# Fitting an antibody to a MoaD/ThiS family protein

How does an antibody cover a surface that is both oily and polar? This site on a MoaD/ThiS family protein from Pseudomonadota mixes aromatic and aliphatic side chains with charges and amides, and burying a polar group costs it its water. The structures and binding outcomes here all come from computation, with no experiment behind them.

Target: MKVTVKLFALLGRYLPAGALDNAAELDVDEGATPVEVIRRLNVPEAHCHLVLINGHFVPPGERGTVRLNGNDVLAIWPPVAGG

Starting antibody Fv: VH: EVQLQQSGAELVKPGASVKLSCTASGFDLKFQAMHWVKQRPEQGLEWIGRIITLVNDIKYDPKFQGKATITADTSSNTAYLQLSSLTSEDTAVYYCARFGKFGYWGQGTTLTVSS VL: DIVLTQSQKFMSTSVGDRVSVTCKASQNVGYVLAWYQQKPGQSPKALIYSATNRHSGVPDRFTGSGSGTDFTLTISNVQSEDLAEYFCQQDYSDLVTFGGGTKLEIK

The two are predicted to dock like this:
């Protein structure tokens, strides 16, 4: 399935080459979780402070269990806002 | 129930400043992006910018940098749009909105800039 | 900036018809495209997010399709209350843009 990942501030360095602004499209396994995507991109989990799926907040305890759907947007910000 | 309640209509003189408000209920503004959009009849919808208060991340369309200032107060669950150095080009309806799965728009605030 | 073009500014149709509103992006936005309805004198209402997903409470006759650069909002079995302007919106880039809008008239 395809999802869009947005990595903001200094997390943008973990996006694959050819990303637009803060966004890249990824092919992921059906039912992938935010934690699985974060690990695949080699983003340190400690740096994932705000996590949104389609603009909706995902608390830290749910990031390893909530499942993404096709066409979902996963957006991640680090602690201490980068601009 | 989600609501975005915007402040009332404004009539102001050129050169002044105005601060519009948008109070959220039914969700916590701290964890959501809040967007501002300008609408003029023949110009359609123009994105002004957004704020995400938890991470203090504010973004503007370049057209509105220097014109618009977006702030928020999480204790009152309220976002603000300040417009400075008003001209007739600023006469419009201004919306606050959240996008995505739970997309919702405020009722709009009419701003009229008139001498 | 990602430009969204809605090539038809006005469309006229009849109750019961099927109509399609198109939106073309100047570059690939994946599936990160939304559709909004704005009835006269009202604020915009969310219809579709992520190109194909209906918002809660949106009738099944509204269908979003497409990906990448070419997107369509299809209204089947058009009703008189569908008189509105329809806008596409991309939020793929961190600089959100809207289409110019398509005004739908019902005979």
């Amino acid at each position: 399935m395809k999802v869009t990942v947005k990595l903001f501030a200094l997390l943008g360095r973990y996006l694959p080459a050819g990303a637009l602004d803060n966004a890249a499209e990824l092919d992921v396994d059906e039912g992938a979780t935010p934690v699985e995507v974060i690990r695949r991109l080699n983003v340190p989990e400690a740096h994932c402070h705000l996590v949104l799926i389609n603009g909706h907040f995902v608390p830290p305890g749910e990031r390893g269990t909530v499942r993404l759907n096709g066409n979902d947007v996963l957006a991640i910000w680090p602690p201490v806002a980068g601009g | 129930e989600v609501q975005l309640q915007q402040s009332g209509a404004e009539l102001v003189k050129p050169g002044a400043s105005v601060k519009l408000s948008c109070t959220a209920s039914g969700f916590d503004l701290k964890f959501q992006a809040m967007h501002w959009v300008k609408q003029r009849p023949e110009q359609g919808l123009e994105w002004i910018g957004r704020i995400i208060t938890l991470v203090n991340d504010i973004k503007y369309d370049p057209k509105f940098q220097g014109k618009a200032t977006i702030t928020a107060d999480t204790s009152s669950n309220t976002a603000y749009l300040q417009l400075s150095s008003l001209t007739s080009e600023d006469t419009a309806v201004y919306y606050c909105a959240r996008f995505g799965k739970f997309g919702y728009w405020g009722q709009g605030t009419t701003l009229t800039v008139s001498s | 900036d990602i430009v969204l073009t809605q090539s038809q500014k006005f469309m006229s149709t009849s109750v019961g018809d099927r109509v399609s509103v198109t939106c073309k992006a100047s570059q690939n936005v994946g599936y990160v495209l939304a559709w909004y309805q704005q009835k006269p004198g009202q604020s915009p209402k969310a219809l579709i997010y992520s190109a194909t997903n209906r918002h809660s409470g949106v009738p099944d006759r509204f269908t979003g399709s497409g990906s990448g650069t070419d997107f369509t909002l299809t209204i089947s079995n058009v009703q008189s209350e569908d008189l509105a302007e329809y806008f596409c919106q991309q939020d793929y880039s961190d600089l959100v843009t809207f289409g110019g809008g398509t005004k739908l008239e019902i005979k």

Numbering runs sequentially along each chain. Antibody residues are marked heavy or light, and all others belong to the target. Each variant is compared with the parent sequence, the best design so far.

## Heavy D57Y, light Y31H and light D91Y

What happens when two aspartates become tyrosines and a tyrosine becomes histidine? Predicted binding is weaker. Heavy Tyr57 reaches Phe8 but gives up the hydrogen bond to Trp77, and light Tyr91 forfeits the salt bridge with Lys6. A new hydrogen bond from light His31 to Asn71 apparently cannot compensate.

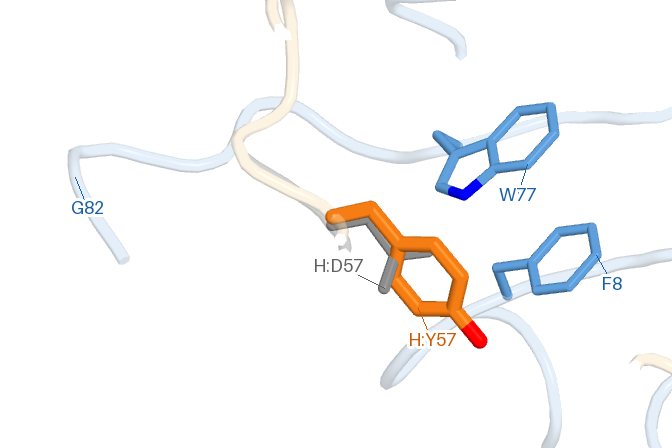
Heavy D57Y near Phe8 and Trp77, with the old side chain gray, the new one orange and target residues blue. Here and below, any dashes link polar atoms that lie close in one sampled model; some don't hold up in repeat predictions, and the text doesn't count them.

## Light V32M

Does a longer side chain suit this CDR-L1 position? Predicted affinity decreases. Methionine keeps valine's contacts with Thr4 and Val73 and extends to Lys6, whose salt bridge with light Asp91 disappears. The extra length probably disturbs that charge pair.

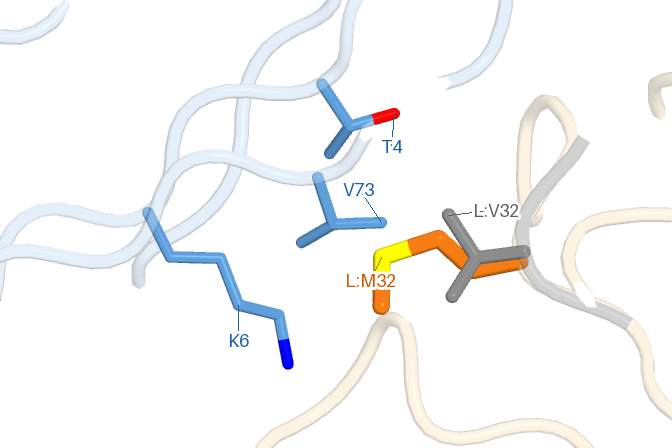
Light V32M with Thr4, Lys6 and Val73.

## Heavy V55G, heavy F102S and light Y92L

Can three loops take smaller side chains at once? Predicted binding is much weaker. In the parent sequence, heavy Val55 meets Leu50 and Trp77, heavy Phe102 meets His56, and light Tyr92 covers Thr4, Leu20 and Ala23. The variant cannot be placed reliably, so blame cannot be apportioned.

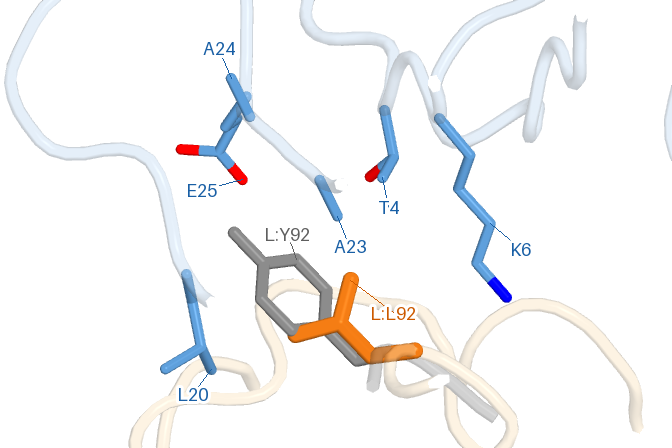
Light Y92L with Thr4, Leu20 and Ala23.

## Heavy I52F and light Y31R

How do a ring in CDR-H2 and a charge in CDR-L1 fare? They are predicted to weaken binding. Heavy Phe52 adds Leu50 and Leu52 to isoleucine's contact with Trp77, and light Arg31 gains a hydrogen bond to Asn71. These gains leave the decline unexplained.

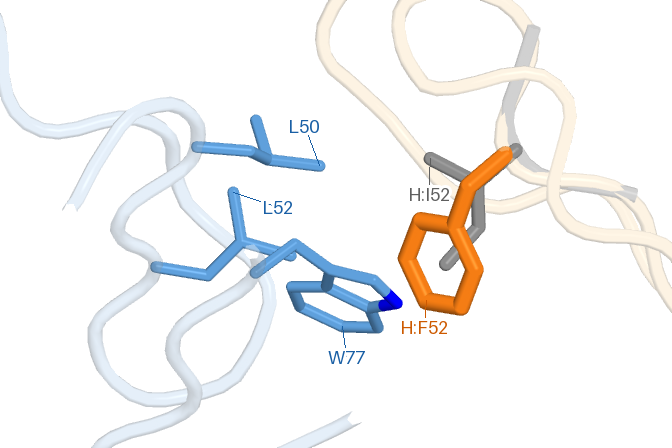
Heavy I52F with Leu50, Leu52 and Trp77.

## Heavy I52R and heavy L54Y

What if CDR-H2 becomes more polar? Predicted affinity decreases sharply. Heavy Tyr54 adds a hydrogen bond to His49 and heavy Arg52 stays against Trp77, but heavy Asp57 loses Trp77 and light Asp94 loses Phe8. The larger side chains may displace their neighbors.

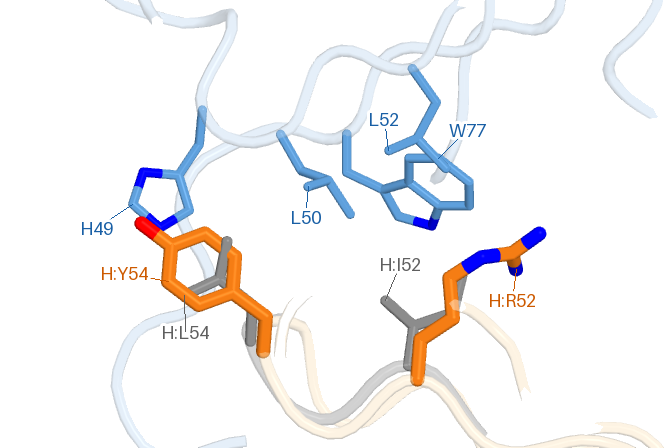
Heavy L54Y and I52R with His49, Leu50 and Trp77.

## Heavy V55K and light Y49S

Is there room for lysine in CDR-H2, alongside a framework serine? Predicted binding is greatly reduced, and no dependable pose emerges. Light Tyr49 only grazes Asn54 in the parent sequence, whereas heavy Val55 rests against Leu50 and Trp77. A charge there could be costly, though neither edit is tested alone.

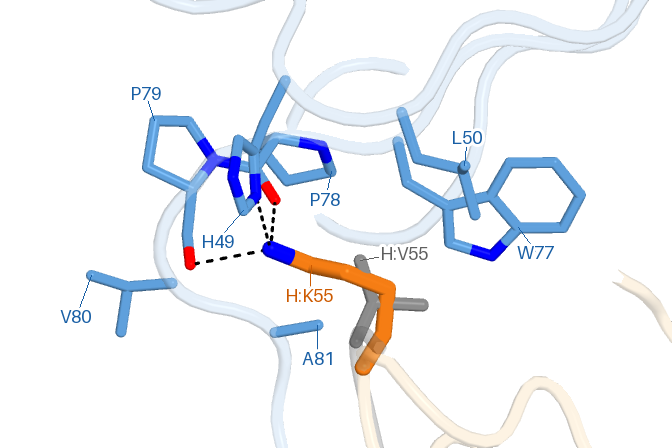
Heavy V55K with Leu50 and Trp77.

## Heavy V55L and heavy G100Q

What comes of enlarging a valine and a glycine? Predicted binding is far weaker. Heavy Leu55 additionally reaches Val80, and heavy Gln100 hydrogen-bonds to the Gly55 backbone. However, heavy Leu54 leaves His49 and heavy Asp57 lies less closely against Trp77, suggesting a disturbed CDR-H2.

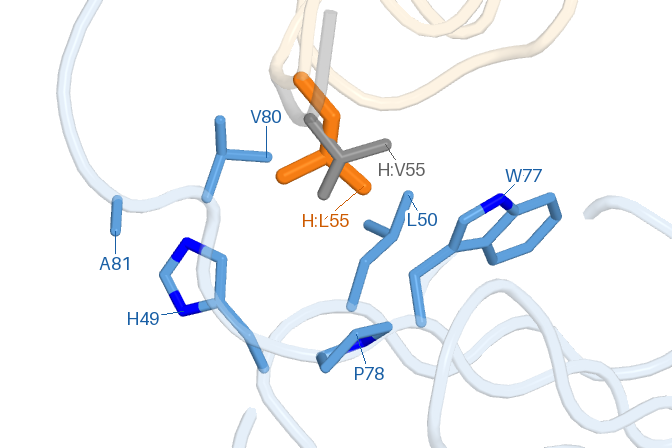
Heavy V55L with Leu50, Trp77 and Val80.

## Heavy F31G, heavy R98H and heavy F102N

Can the heavy chain exchange two phenylalanines and an arginine? The edits are predicted to weaken binding severely, leaving the pose uncertain. Heavy Phe31 and Phe102 ordinarily lie against Phe57 and His56, while heavy Arg98 merely brushes the target. Losing those rings is a plausible cause.

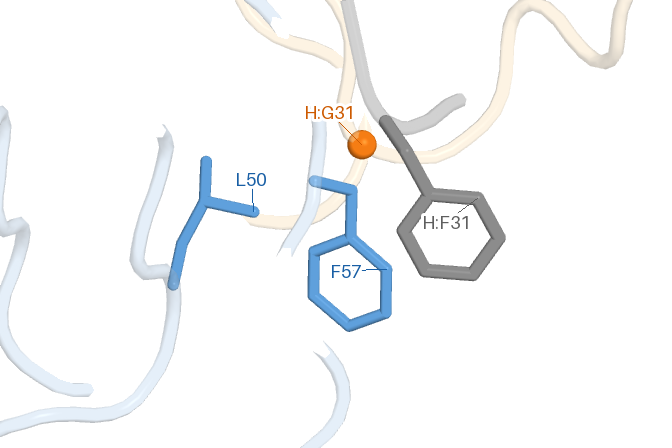
Heavy F31G with Leu50 and Phe57.

## Light Y92T

Will a small hydroxyl-bearing residue do in CDR-L3? Predicted affinity decreases. Threonine retains Leu20 but loses Thr4, Ala23 and the backbone hydrogen bond to Lys6. It seems too short to span the patch.

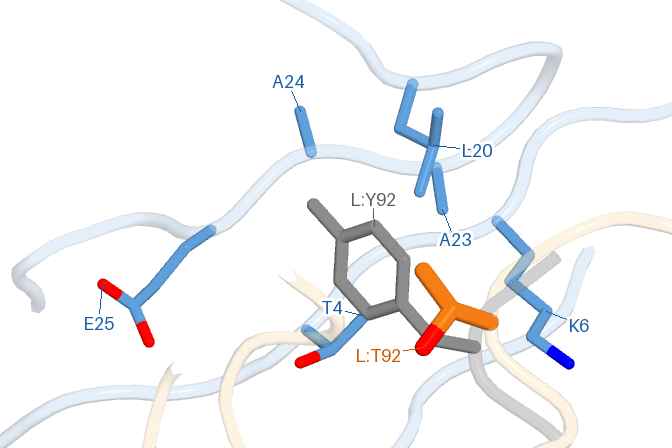
Light Y92T with Thr4, Lys6, Leu20 and Ala23.

## Heavy K101Y

Does swapping charge for a ring matter here in CDR-H3? Predicted binding is essentially unchanged. Both residues hydrogen-bond to Asn54 backbone to backbone, which probably makes the side chain secondary. The parent sequence keeps lysine.

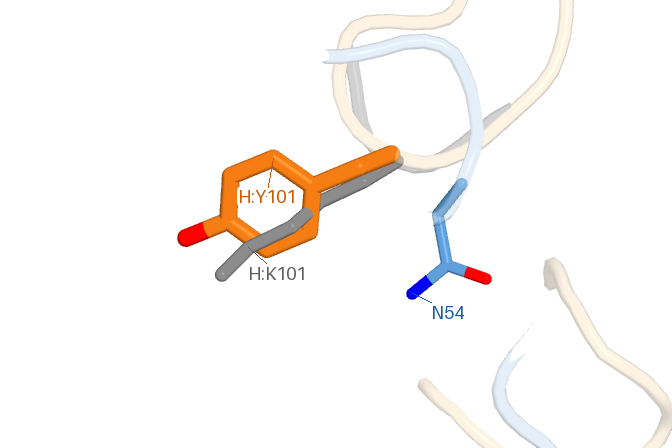
Heavy K101Y beside Asn54.

## Heavy G100Y

What does a ring do in place of the neighboring glycine? Predicted binding is stronger. Glycine scarcely reaches Asn54, whereas tyrosine settles against Asn54 and Val73 and hydrogen-bonds to Lys6. Filling this space appears to outweigh losing heavy Lys101's backbone bond. The edit enters the parent sequence.

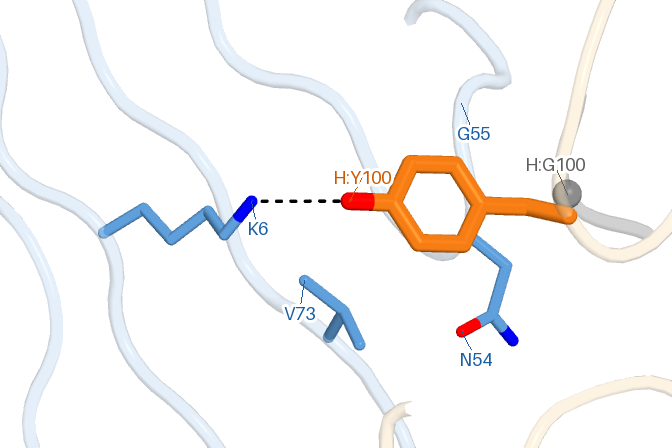
Heavy G100Y with Lys6, Asn54 and Val73.

## Heavy Q32M, light Y92L and light D94I

What if three residues with polar groups become nonpolar? Predicted affinity decreases steeply, with no trustworthy pose. The edits replace heavy Gln32 near Gly55, light Asp94 against Phe8, and the light Tyr92 ring. Their separate effects are unknown.

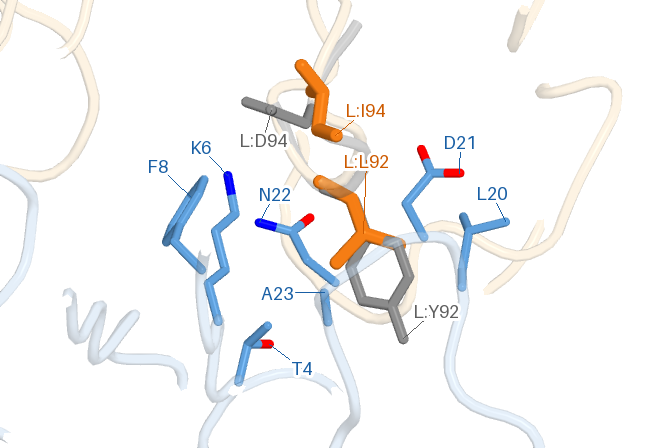
Light Y92L and D94I with Thr4, Phe8, Leu20 and Ala23.

## Heavy K101E, light Y92F and light S93T

How does a charge reversal combine with two conservative edits? Predicted binding is improved, and all three are carried forward. Light Phe92 still covers Thr4, Leu20 and Ala23, while light Thr93 presses against Leu20 and Asp21, which serine only skims. Light Gln27 also reaches Leu20, and heavy Glu101 remains peripheral. Better packing may offset the hydrogen bonds to Lys6 lost at light 92 and heavy 100.

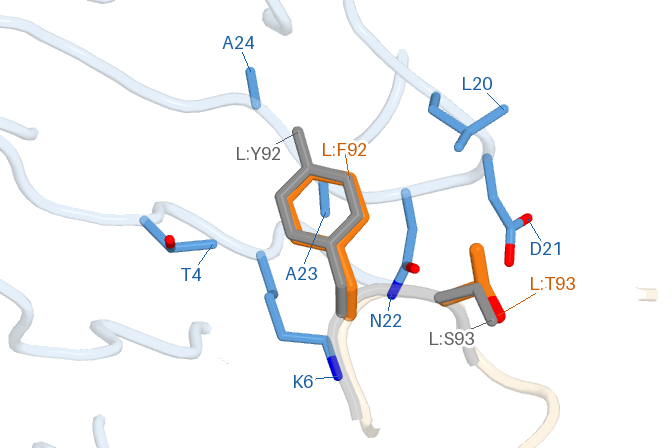
Light Y92F and S93T with Thr4, Leu20, Asp21 and Ala23.

## Heavy Y100V

Could valine stand in for this tyrosine? Predicted binding is reduced. Valine keeps Asn54 but loses Gly55 and Val73, supporting the idea that the ring's reach matters.

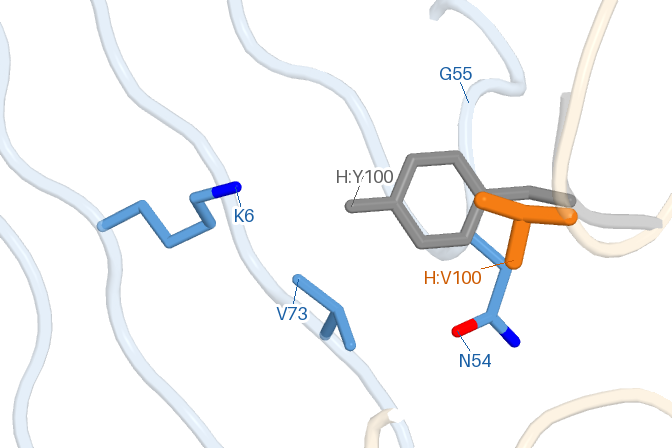
Heavy Y100V with Asn54, Gly55 and Val73.

## Light G30E and light T93V

What follows from adding an acid and removing a hydroxyl? Predicted affinity decreases. Light Val93 preserves threonine's contacts, but light Gln27 leaves Leu20. Light Glu30 hydrogen-bonds to the Glu25 backbone while bringing like charges together, so repulsion may contribute.

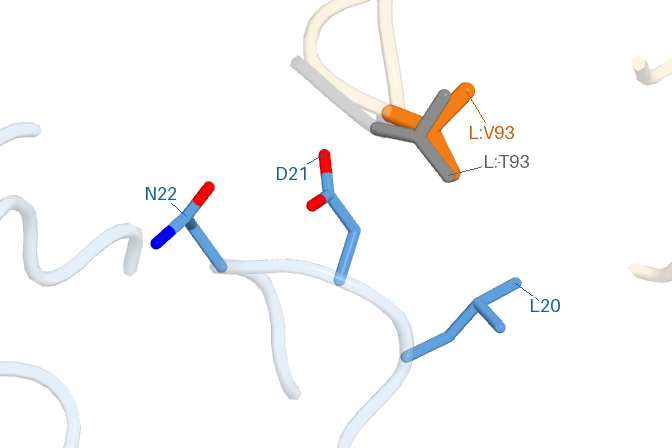
Light T93V with Leu20 and Asp21.

## Heavy Q32L, heavy R50S and light G30D

How does a shorter acid fare alongside two heavy edits? Predicted binding is much weaker. Light Asp30 hydrogen-bonds to Thr4 but also sits near the negative Glu25. Heavy Leu32 loses its faint contacts with His56 and Phe57, and heavy Ser50 leaves Phe8. The light chain also loosens around Phe8, Leu20 and Asp21, so no single cause is established.

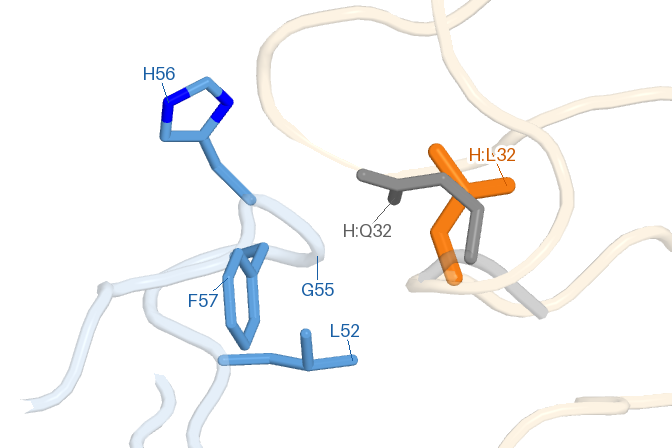
Heavy Q32L with Gly55, His56 and Phe57.

## Heavy A33L and light S50T

What does modest bulk do in CDR-H1 and CDR-L2? The pair is predicted to strengthen binding, and both edits are kept. Heavy Leu33 reaches Leu52 and Trp77, where alanine makes no lasting contact, and heavy Ile52 gains Leu50. Light Thr50 trades serine's hydrogen bond to the Asn71 backbone for close packing against that residue. Fuller hydrophobic burial is a likely explanation, though the credit cannot be divided.

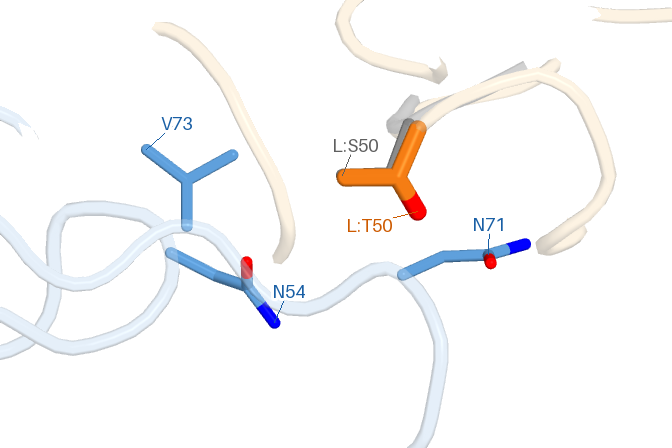
Light S50T with Asn54, Asn71 and Val73.

## The resulting design

The best design carries heavy A33L, G100Y and K101E with light S50T, Y92F and S93T. Its modelled interface is confident, and predicted binding is far stronger than at the start.

Final sequence: VH: EVQLQQSGAELVKPGASVKLSCTASGFDLKFQLMHWVKQRPEQGLEWIGRIITLVNDIKYDPKFQGKATITADTSSNTAYLQLSSLTSEDTAVYYCARFYEFGYWGQGTTLTVSS VL: DIVLTQSQKFMSTSVGDRVSVTCKASQNVGYVLAWYQQKPGQSPKALIYTATNRHSGVPDRFTGSGSGTDFTLTISNVQSEDLAEYFCQQDFTDLVTFGGGTKLEIK

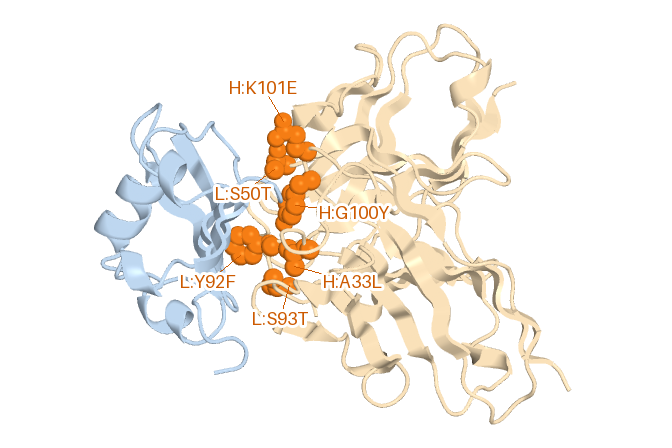
The final complex, with the target pale blue, the antibody pale orange and changed side chains as orange spheres.

## What this target wants

The predictions favor aliphatic side chains at heavy 33, 52, 54 and 55 around Leu50, Leu52 and Trp77, with heavy Asp57 hydrogen-bonding to Trp77. They favor rings at heavy 100, across Asn54 and Val73, and at light 92, across Thr4, Leu20 and Ala23. Heavy Phe31 and Phe102 remain against Phe57 and His56, although they are only edited in combination.

On the light chain, a compact Val32 accompanies the salt bridge between Asp91 and target Lys6, and threonines fit at 50 and 93. Heavy 101 appears tolerant.

The predictions argue against shrinking the rings or crowding Lys6 from light 32. More tentatively, they discourage acids near Glu25 and larger or positively charged replacements at heavy 52, 54 and 55. An added hydrogen bond is no guarantee of stronger predicted binding.